# Tuning a nanobody against the endoribonuclease YbeY

Target, YbeY from Bacillota: MCMSVYIEWLYGDQTSDLNPIIEKAIKSSLAYEGVHEPVELSVTIMSSDEIQEINLDQRGINKPTDVLSFPMVNILIGEQFNQALQHEPKNPETDEVYIGDIVISWDKVIEQSNLYGHSRERELSFLVVHSMLHLMGYDHETEEEETMMIQKQKEILKDMGMER

Starting nanobody: QVQLQESGGGLVQPGGSLRLSCAASGFTLGNRNMRWYRQAPGEEREFVAFILRSIGYTNYADSVKGRFTISRDNGKNTLYLQMNSLKPEDTAVYFCVAMLSDGSESWGQGTQVTVSS

Folding the sequences together gives this model.
Amino acid sequence: MCMSVYIEWLYGDQTSDLNPIIEKAIKSSLAYEGVHEPVELSVTIMSSDEIQEINLDQRGINKPTDVLSFPMVNILIGEQFNQALQHEPKNPETDEVYIGDIVISWDKVIEQSNLYGHSRERELSFLVVHSMLHLMGYDHETEEEETMMIQKQKEILKDMGMER
Amino acid sequence: QVQLQESGGGLVQPGGSLRLSCAASGFTLGNRNMRWYRQAPGEEREFVAFILRSIGYTNYADSVKGRFTISRDNGKNTLYLQMNSLKPEDTAVYFCVAMLSDGSESWGQGTQVTVSS
Repeated sequence: MCMSVYIEWLYGDQTSDLNPIIEKAIKSSLAYEGVHEPVELSVTIMSSDEIQEINLDQRGINKPTDVLSFPMVNILIGEQFNQALQHEPKNPETDEVYIGDIVISWDKVIEQSNLYGHSRERELSFLVVHSMLHLMGYDHETEEEETMMIQKQKEILKDMGMER
Repeated sequence: QVQLQESGGGLVQPGGSLRLSCAASGFTLGNRNMRWYRQAPGEEREFVAFILRSIGYTNYADSVKGRFTISRDNGKNTLYLQMNSLKPEDTAVYFCVAMLSDGSESWGQGTQVTVSS
């Protein structure tokens, strides 16, 4: 299994090495969805002010958020993510499909971990898993979609040993 | 393998402008988040600018915000740093940096910028 994750900390606490947690969340999400094609993606951790700038520029919403996902795989109507990967361009150097970017507010990780009584590792893992499902084409615009995403998130976190 | 080569440095008067280039080989620059760093004599390397791969979001050190602009030309596999309103405090060796997939960094050899009257 070939996977390249480019993790960039523009802001946040660098004294604890949290990159393995991010990588584990990504690997677990891919494994849960049965993705075996080589993929690449980035995860960028930033402040709430920085993610607010992106949210305004990209979505027209001038508010901070905990995470934004930028899917790059073109999933056709009626197509599953694994099928879509087959027709995407590959990195000629690595054969990886670029699946998108995840940006995370570190301030929100801290705020939400404190609010919910979770570790920072658990909260970070949740946001990464949530974003990975978005990169793989899931959404929560309907109640049915939302229920399905919540169930997948719980199962992936359980596979990681990060249940509630 | 992965190589980065900076150019475009030189001597410039305060208030002047320079455009630095960073030519990449051995990888596709547009497939990476990219950074500029600088190092003044006797100082530690300091962050200057960042560009996010997918949407082109840019972030800058406070000391250069509003004066410097990071950009890229994927057709030329080249990263740029446009430096305007230069100050003596901007005197440094400037480096472009790429993060590799194993978490290590690839650095160019640097280009000297000197701002002096």

The site spanned a sheet of the target and an adjoining helix. The nanobody's CDR1 and CDR3 loops met target S4, Y6 and E8, while CDR2 reached from L10 and T44 to F70, Y98, D101 and helix residues E50, E53, I54 and Q58.

All structures and binding effects here were predicted by computation, and none was measured. Numbering runs sequentially along each chain, without an antibody scheme. Mutations are always in the nanobody, and each trial was compared with the baseline, the best design up to that point.

## CDR2 and the target's E8

Trial 1, S54→L/Y57→T, was expected to hurt binding badly. Binder S54 had hydrogen-bonded to target D101, and Y57 had bonded to target E53 while resting on I54. The variant could not be placed reliably, so losing the hydroxyl and losing the ring could not be weighed separately.

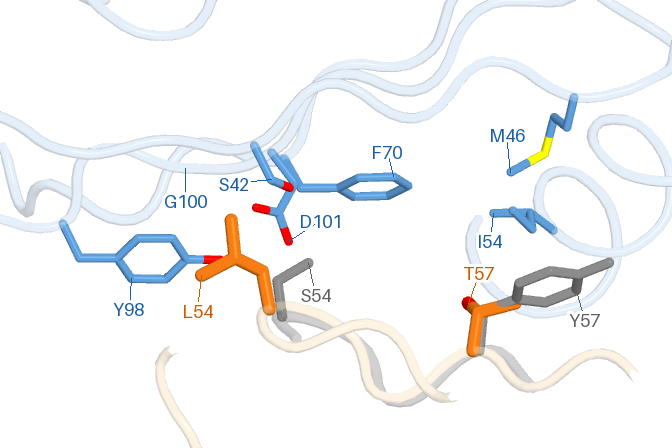
S54→L/Y57→T laid onto the earlier pose near target M46, I54, F70 and D101, with old side chains gray, new ones orange and target residues blue. In every panel, a dashed line is a polar contact in that particular model; a bond that most other predictions lack is treated as absent in the text.

Trial 2, F27→N/N31→K/R35→K, left the modelled interaction essentially unchanged, and the baseline stayed. Binder positions 27 and 31 had little contact before or after. K35 kept arginine's salt bridge to target E8, suggesting that either positive side chain could serve.

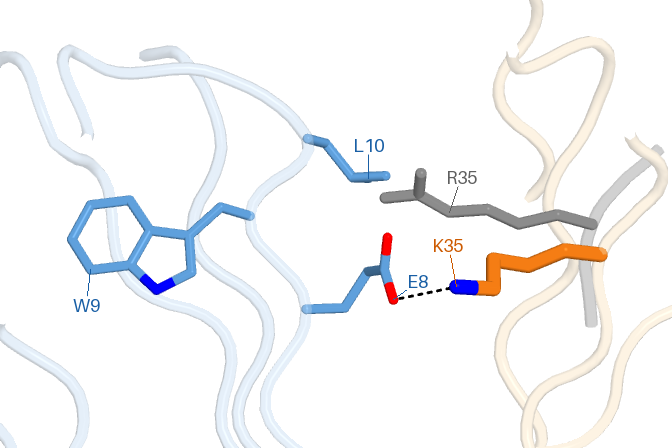
R35→K beside target E8, W9 and L10.

With T28→P/F50→L/Y57→L in trial 3, the modelled interaction got much weaker. Binder T28 had only grazed the target, but F50 had covered target E8, L10 and T44, and Y57 had lain against the helix. No dependable pose emerged. Shrinking both aromatics was a plausible cause, though the proline could also have contributed.

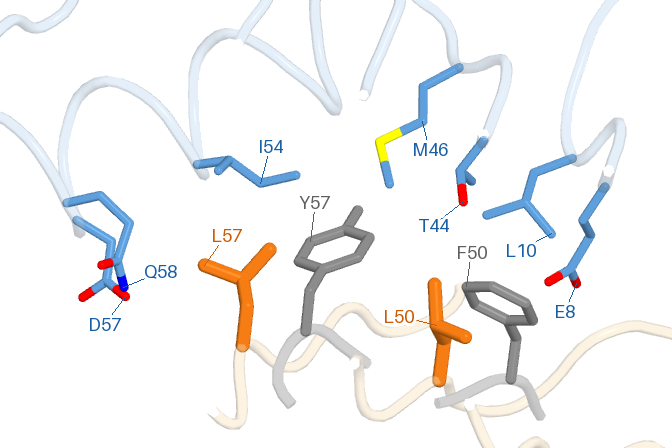
F50→L and Y57→L among target E8, L10, T44, M46 and I54.

## The outer loop, helix and first strand

Trial 4 introduced N31→R/M99→V, and the modelled interaction got stronger. Binder N31 had scarcely reached the target, whereas the longer, positive arginine formed a salt bridge with target E40, lay against N91 and hydrogen-bonded to the backbone of E96. Binder V99 touched target E8 as methionine had. Arginine offered the likelier explanation, but was not tested alone. Both mutations were carried forward.

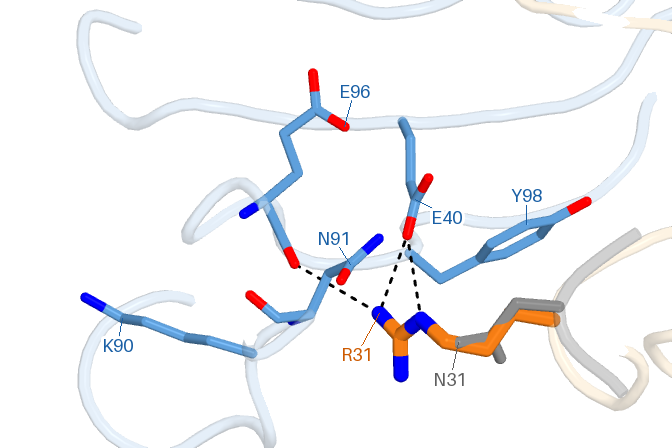
N31→R with target E40, N91 and E96.

The mutations of trial 5, Y57→W/S101→P/D102→G, were expected to help and entered the baseline together. Tryptophan gave up tyrosine's hydrogen bond to target E53 but spread its larger ring across L10, M46, E50, E53 and I54. Binder P101 touched target S4 as well as Y6. Binder D102 had made no lasting contact, while G102 formed a backbone-to-backbone hydrogen bond with target V5, perhaps because glycine let the loop approach the strand. Any of the three could have contributed.

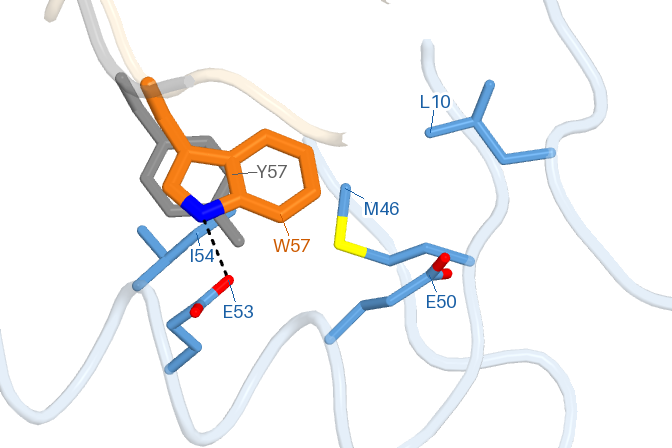
Y57→W against target L10, M46, E50, E53 and I54.

## Around the target's F70, Y98 and D101

In trial 6, L52→D made the modelled interaction far weaker. The leucine had rested on target V103, and the variant had no trustworthy pose. Aspartate probably paid twice, by burying a charge against a nonpolar surface and by sitting near the acidic target D101.

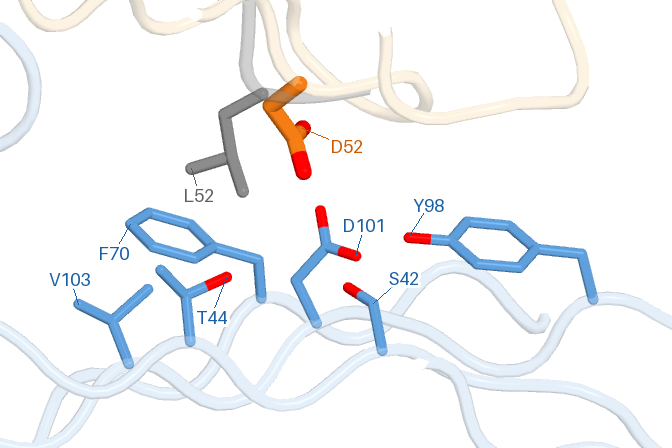
L52→D near target T44, F70, D101 and V103.

S54→P, in trial 7, strengthened the modelled interaction and was kept. Serine's hydrogen bonds to target D101 gave way to a proline ring nestled against F70 and D101, and neighbouring binder R53 gained a salt bridge to D101. Proline may have stiffened the loop in a useful shape while arginine took over the polar role.

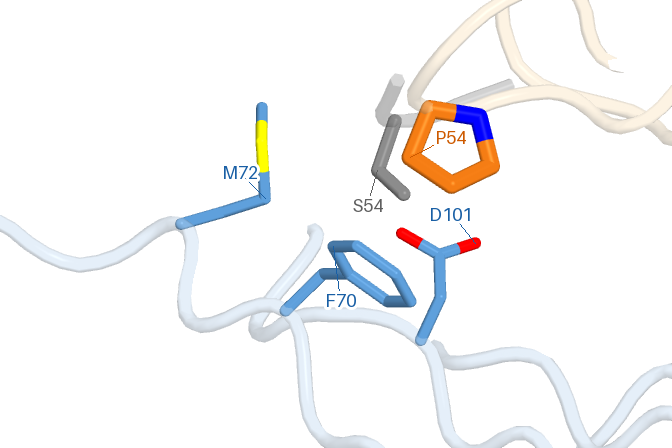
S54→P beside target F70, M72 and D101.

Trial 8 tried R31→P/P101→I, a pair expected to hurt considerably. Proline at binder position 31 lost the salt bridge to target E40 and the contacts with N91 and Y98, while I101 still touched target S4 and Y6. The bridge from binder R53 to target D101 also disappeared. This pointed toward position 31, although removing the CDR3 proline might have mattered too.

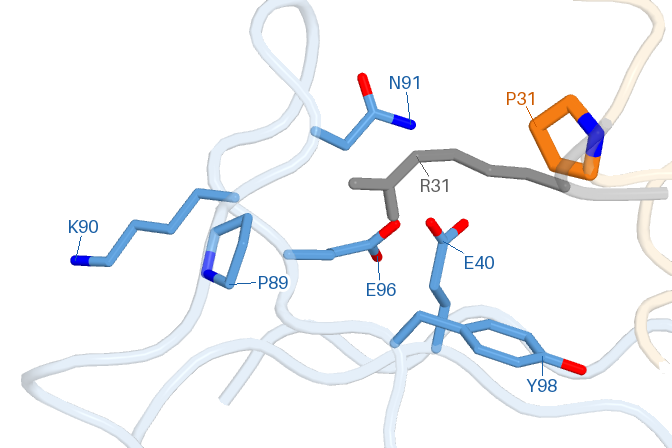
R31→P near target E40, N91 and Y98.

For trial 9, I55→T, the modelled interaction got stronger, giving a new baseline. Threonine stayed against target Q58 and F70 but no longer touched target I54. No new bond explained the gain, though a smaller, more polar side chain may have suited the space beside the glutamine.

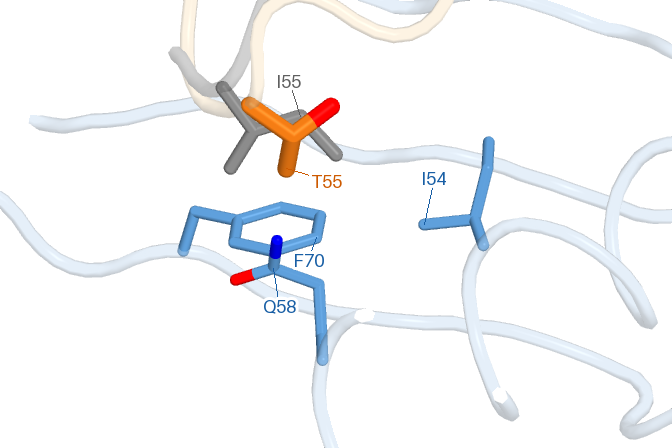
I55→T with target I54, Q58 and F70.

## CDR1 and CDR3 near the first strand

T28→A/E105→D was expected to help in trial 10, and both mutations were retained. Neither position held a lasting target contact before or after, and binder R32 lost its hydrogen bond to target Y6. The contacts did not account for the improvement.

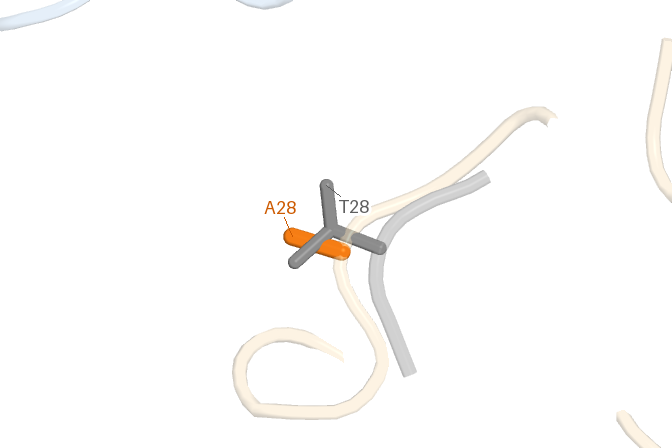
T28→A, with no target residue close enough to be drawn.

Trial 11, V99→L/L100→E, sharply weakened the modelled interaction. L99 added target I7 to valine's contacts with Y6 and E8, and position 100 remained marginal. However, binder G102 lost its backbone bonds to target V5 and N19, and binder N33 lost a hydrogen bond to target E8. Extra bulk or the new charge may have shifted CDR3 along the strand.

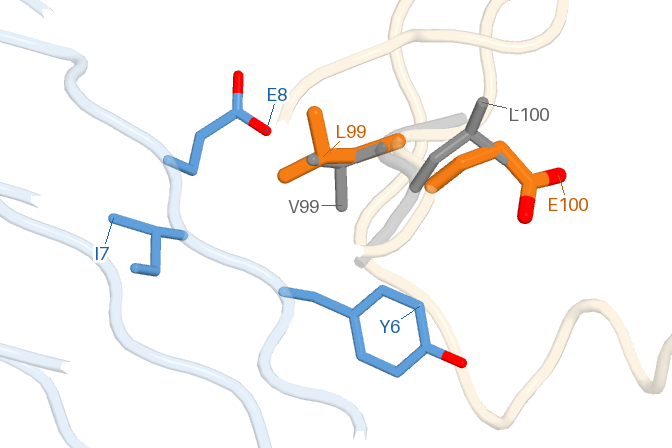
V99→L/L100→E along target Y6, I7 and E8.

A large penalty was predicted for R32→M in trial 12. Methionine lay against target Y6 as arginine had, but binder R53 left target M72 and binder G102 lost its bond to target N19. Arginine's charged tip may have favored the aromatic ring or supported the loops, though the direct contacts did not settle this.

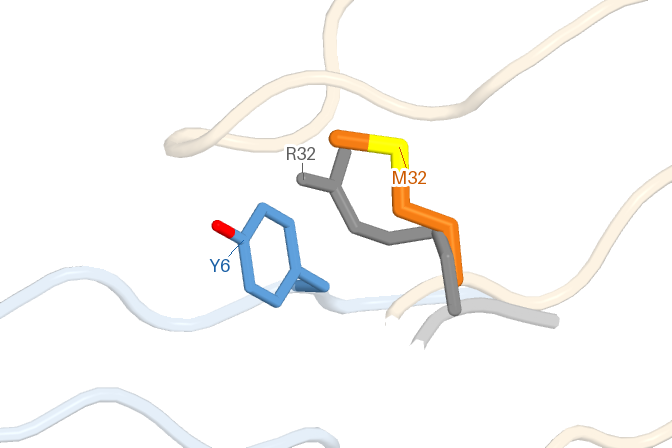
R32→M against target Y6.

## The acidic residues D101 and E8

In trial 13, P54→G was expected to hurt severely. Glycine lost proline's contact with target F70 and only brushed D101. Binder R53 gained a hydrogen bond to target Y98 but no longer lay snugly against D101. With neither serine's hydroxyl nor proline's ring, glycine probably left the loop loose and the space unfilled.

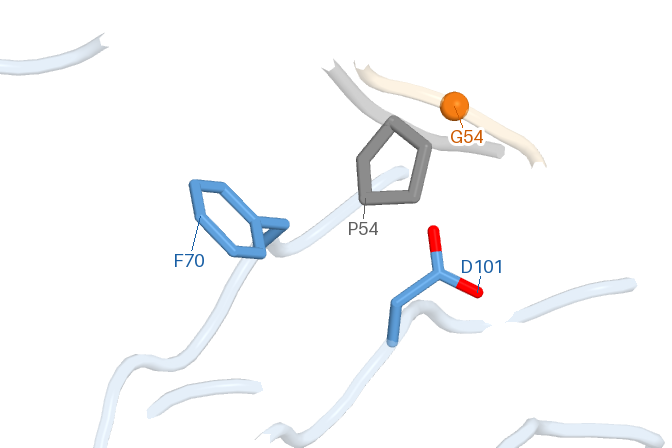
P54→G beside target F70 and D101.

After G26→D/R53→N/G103→P in trial 14, the modelled interaction was much weaker. Asparagine hydrogen-bonded to target Y98 and D101 but gave up arginine's salt bridge to D101 and its packing across M72, Y98 and D101. Binder D26 brought a negative charge near target E93. Next to the new P103, binder G102 lost both backbone bonds. Each mutation thus had a plausible cost.

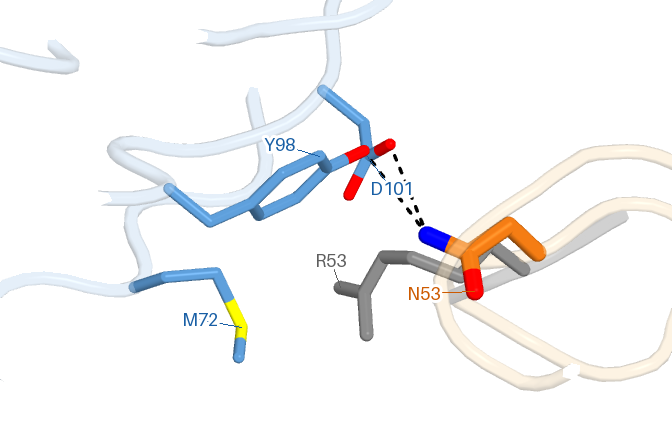
R53→N with target M72, Y98 and D101.

Trial 15, R35→L, also greatly weakened the modelled interaction. Leucine still touched target E8 but could not form a salt bridge, and binder N33 lost its hydrogen bond to the same glutamate. Since lysine had been tolerated in trial 2, positive charge appeared to be what this position needed.

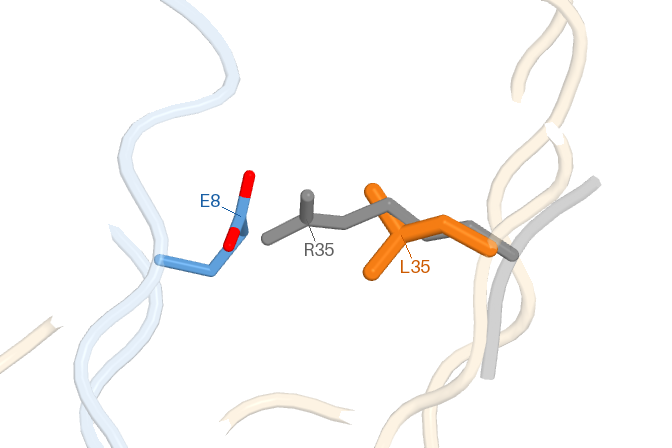
R35→L beside target E8.

## What the YbeY site favors

The best design came from trial 10 and carried T28→A/N31→R/S54→P/I55→T/Y57→W/M99→V/S101→P/D102→G/E105→D. Its predicted binding was far stronger than that of the starting nanobody, and its interface was modelled with confidence.

Final nanobody: QVQLQESGGGLVQPGGSLRLSCAASGFALGRRNMRWYRQAPGEEREFVAFILRPTGWTNYADSVKGRFTISRDNGKNTLYLQMNSLKPEDTAVYFCVAVLPGGSDSWGQGTQVTVSS

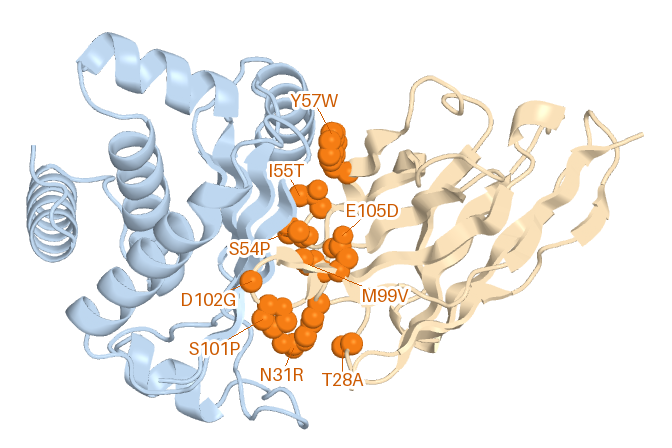
The final complex, with the target pale blue, the nanobody pale orange and side chains that differ from the start as orange spheres.

The predictions favored positive side chains facing the target's acids: arginine or lysine at binder position 35 for E8, and arginine at 53 for D101. Arginine was also preferred at 32, against target Y6, and accompanied a gain at 31, although its bridge to target E40 was absent from the final model, leaving contact with Y98.

In CDR2, they favored leucine at 52 over target T44 and V103, proline at 54 and threonine at 55 against target F70, and a large aromatic at 57 spanning target L10, M46 and the helix, with binder F50 retained beside L10. In CDR3, the compact V99, P101 and G102 suited the first strand and allowed backbone bonding to target V5 and N19, though these residues were only tested in combinations.

The predictions argued against an acid at binder position 52, glycine at 54, uncharged replacements for R32 or R35, and combinations that shrank the CDR2 aromatics or pulled G102 from its backbone partners.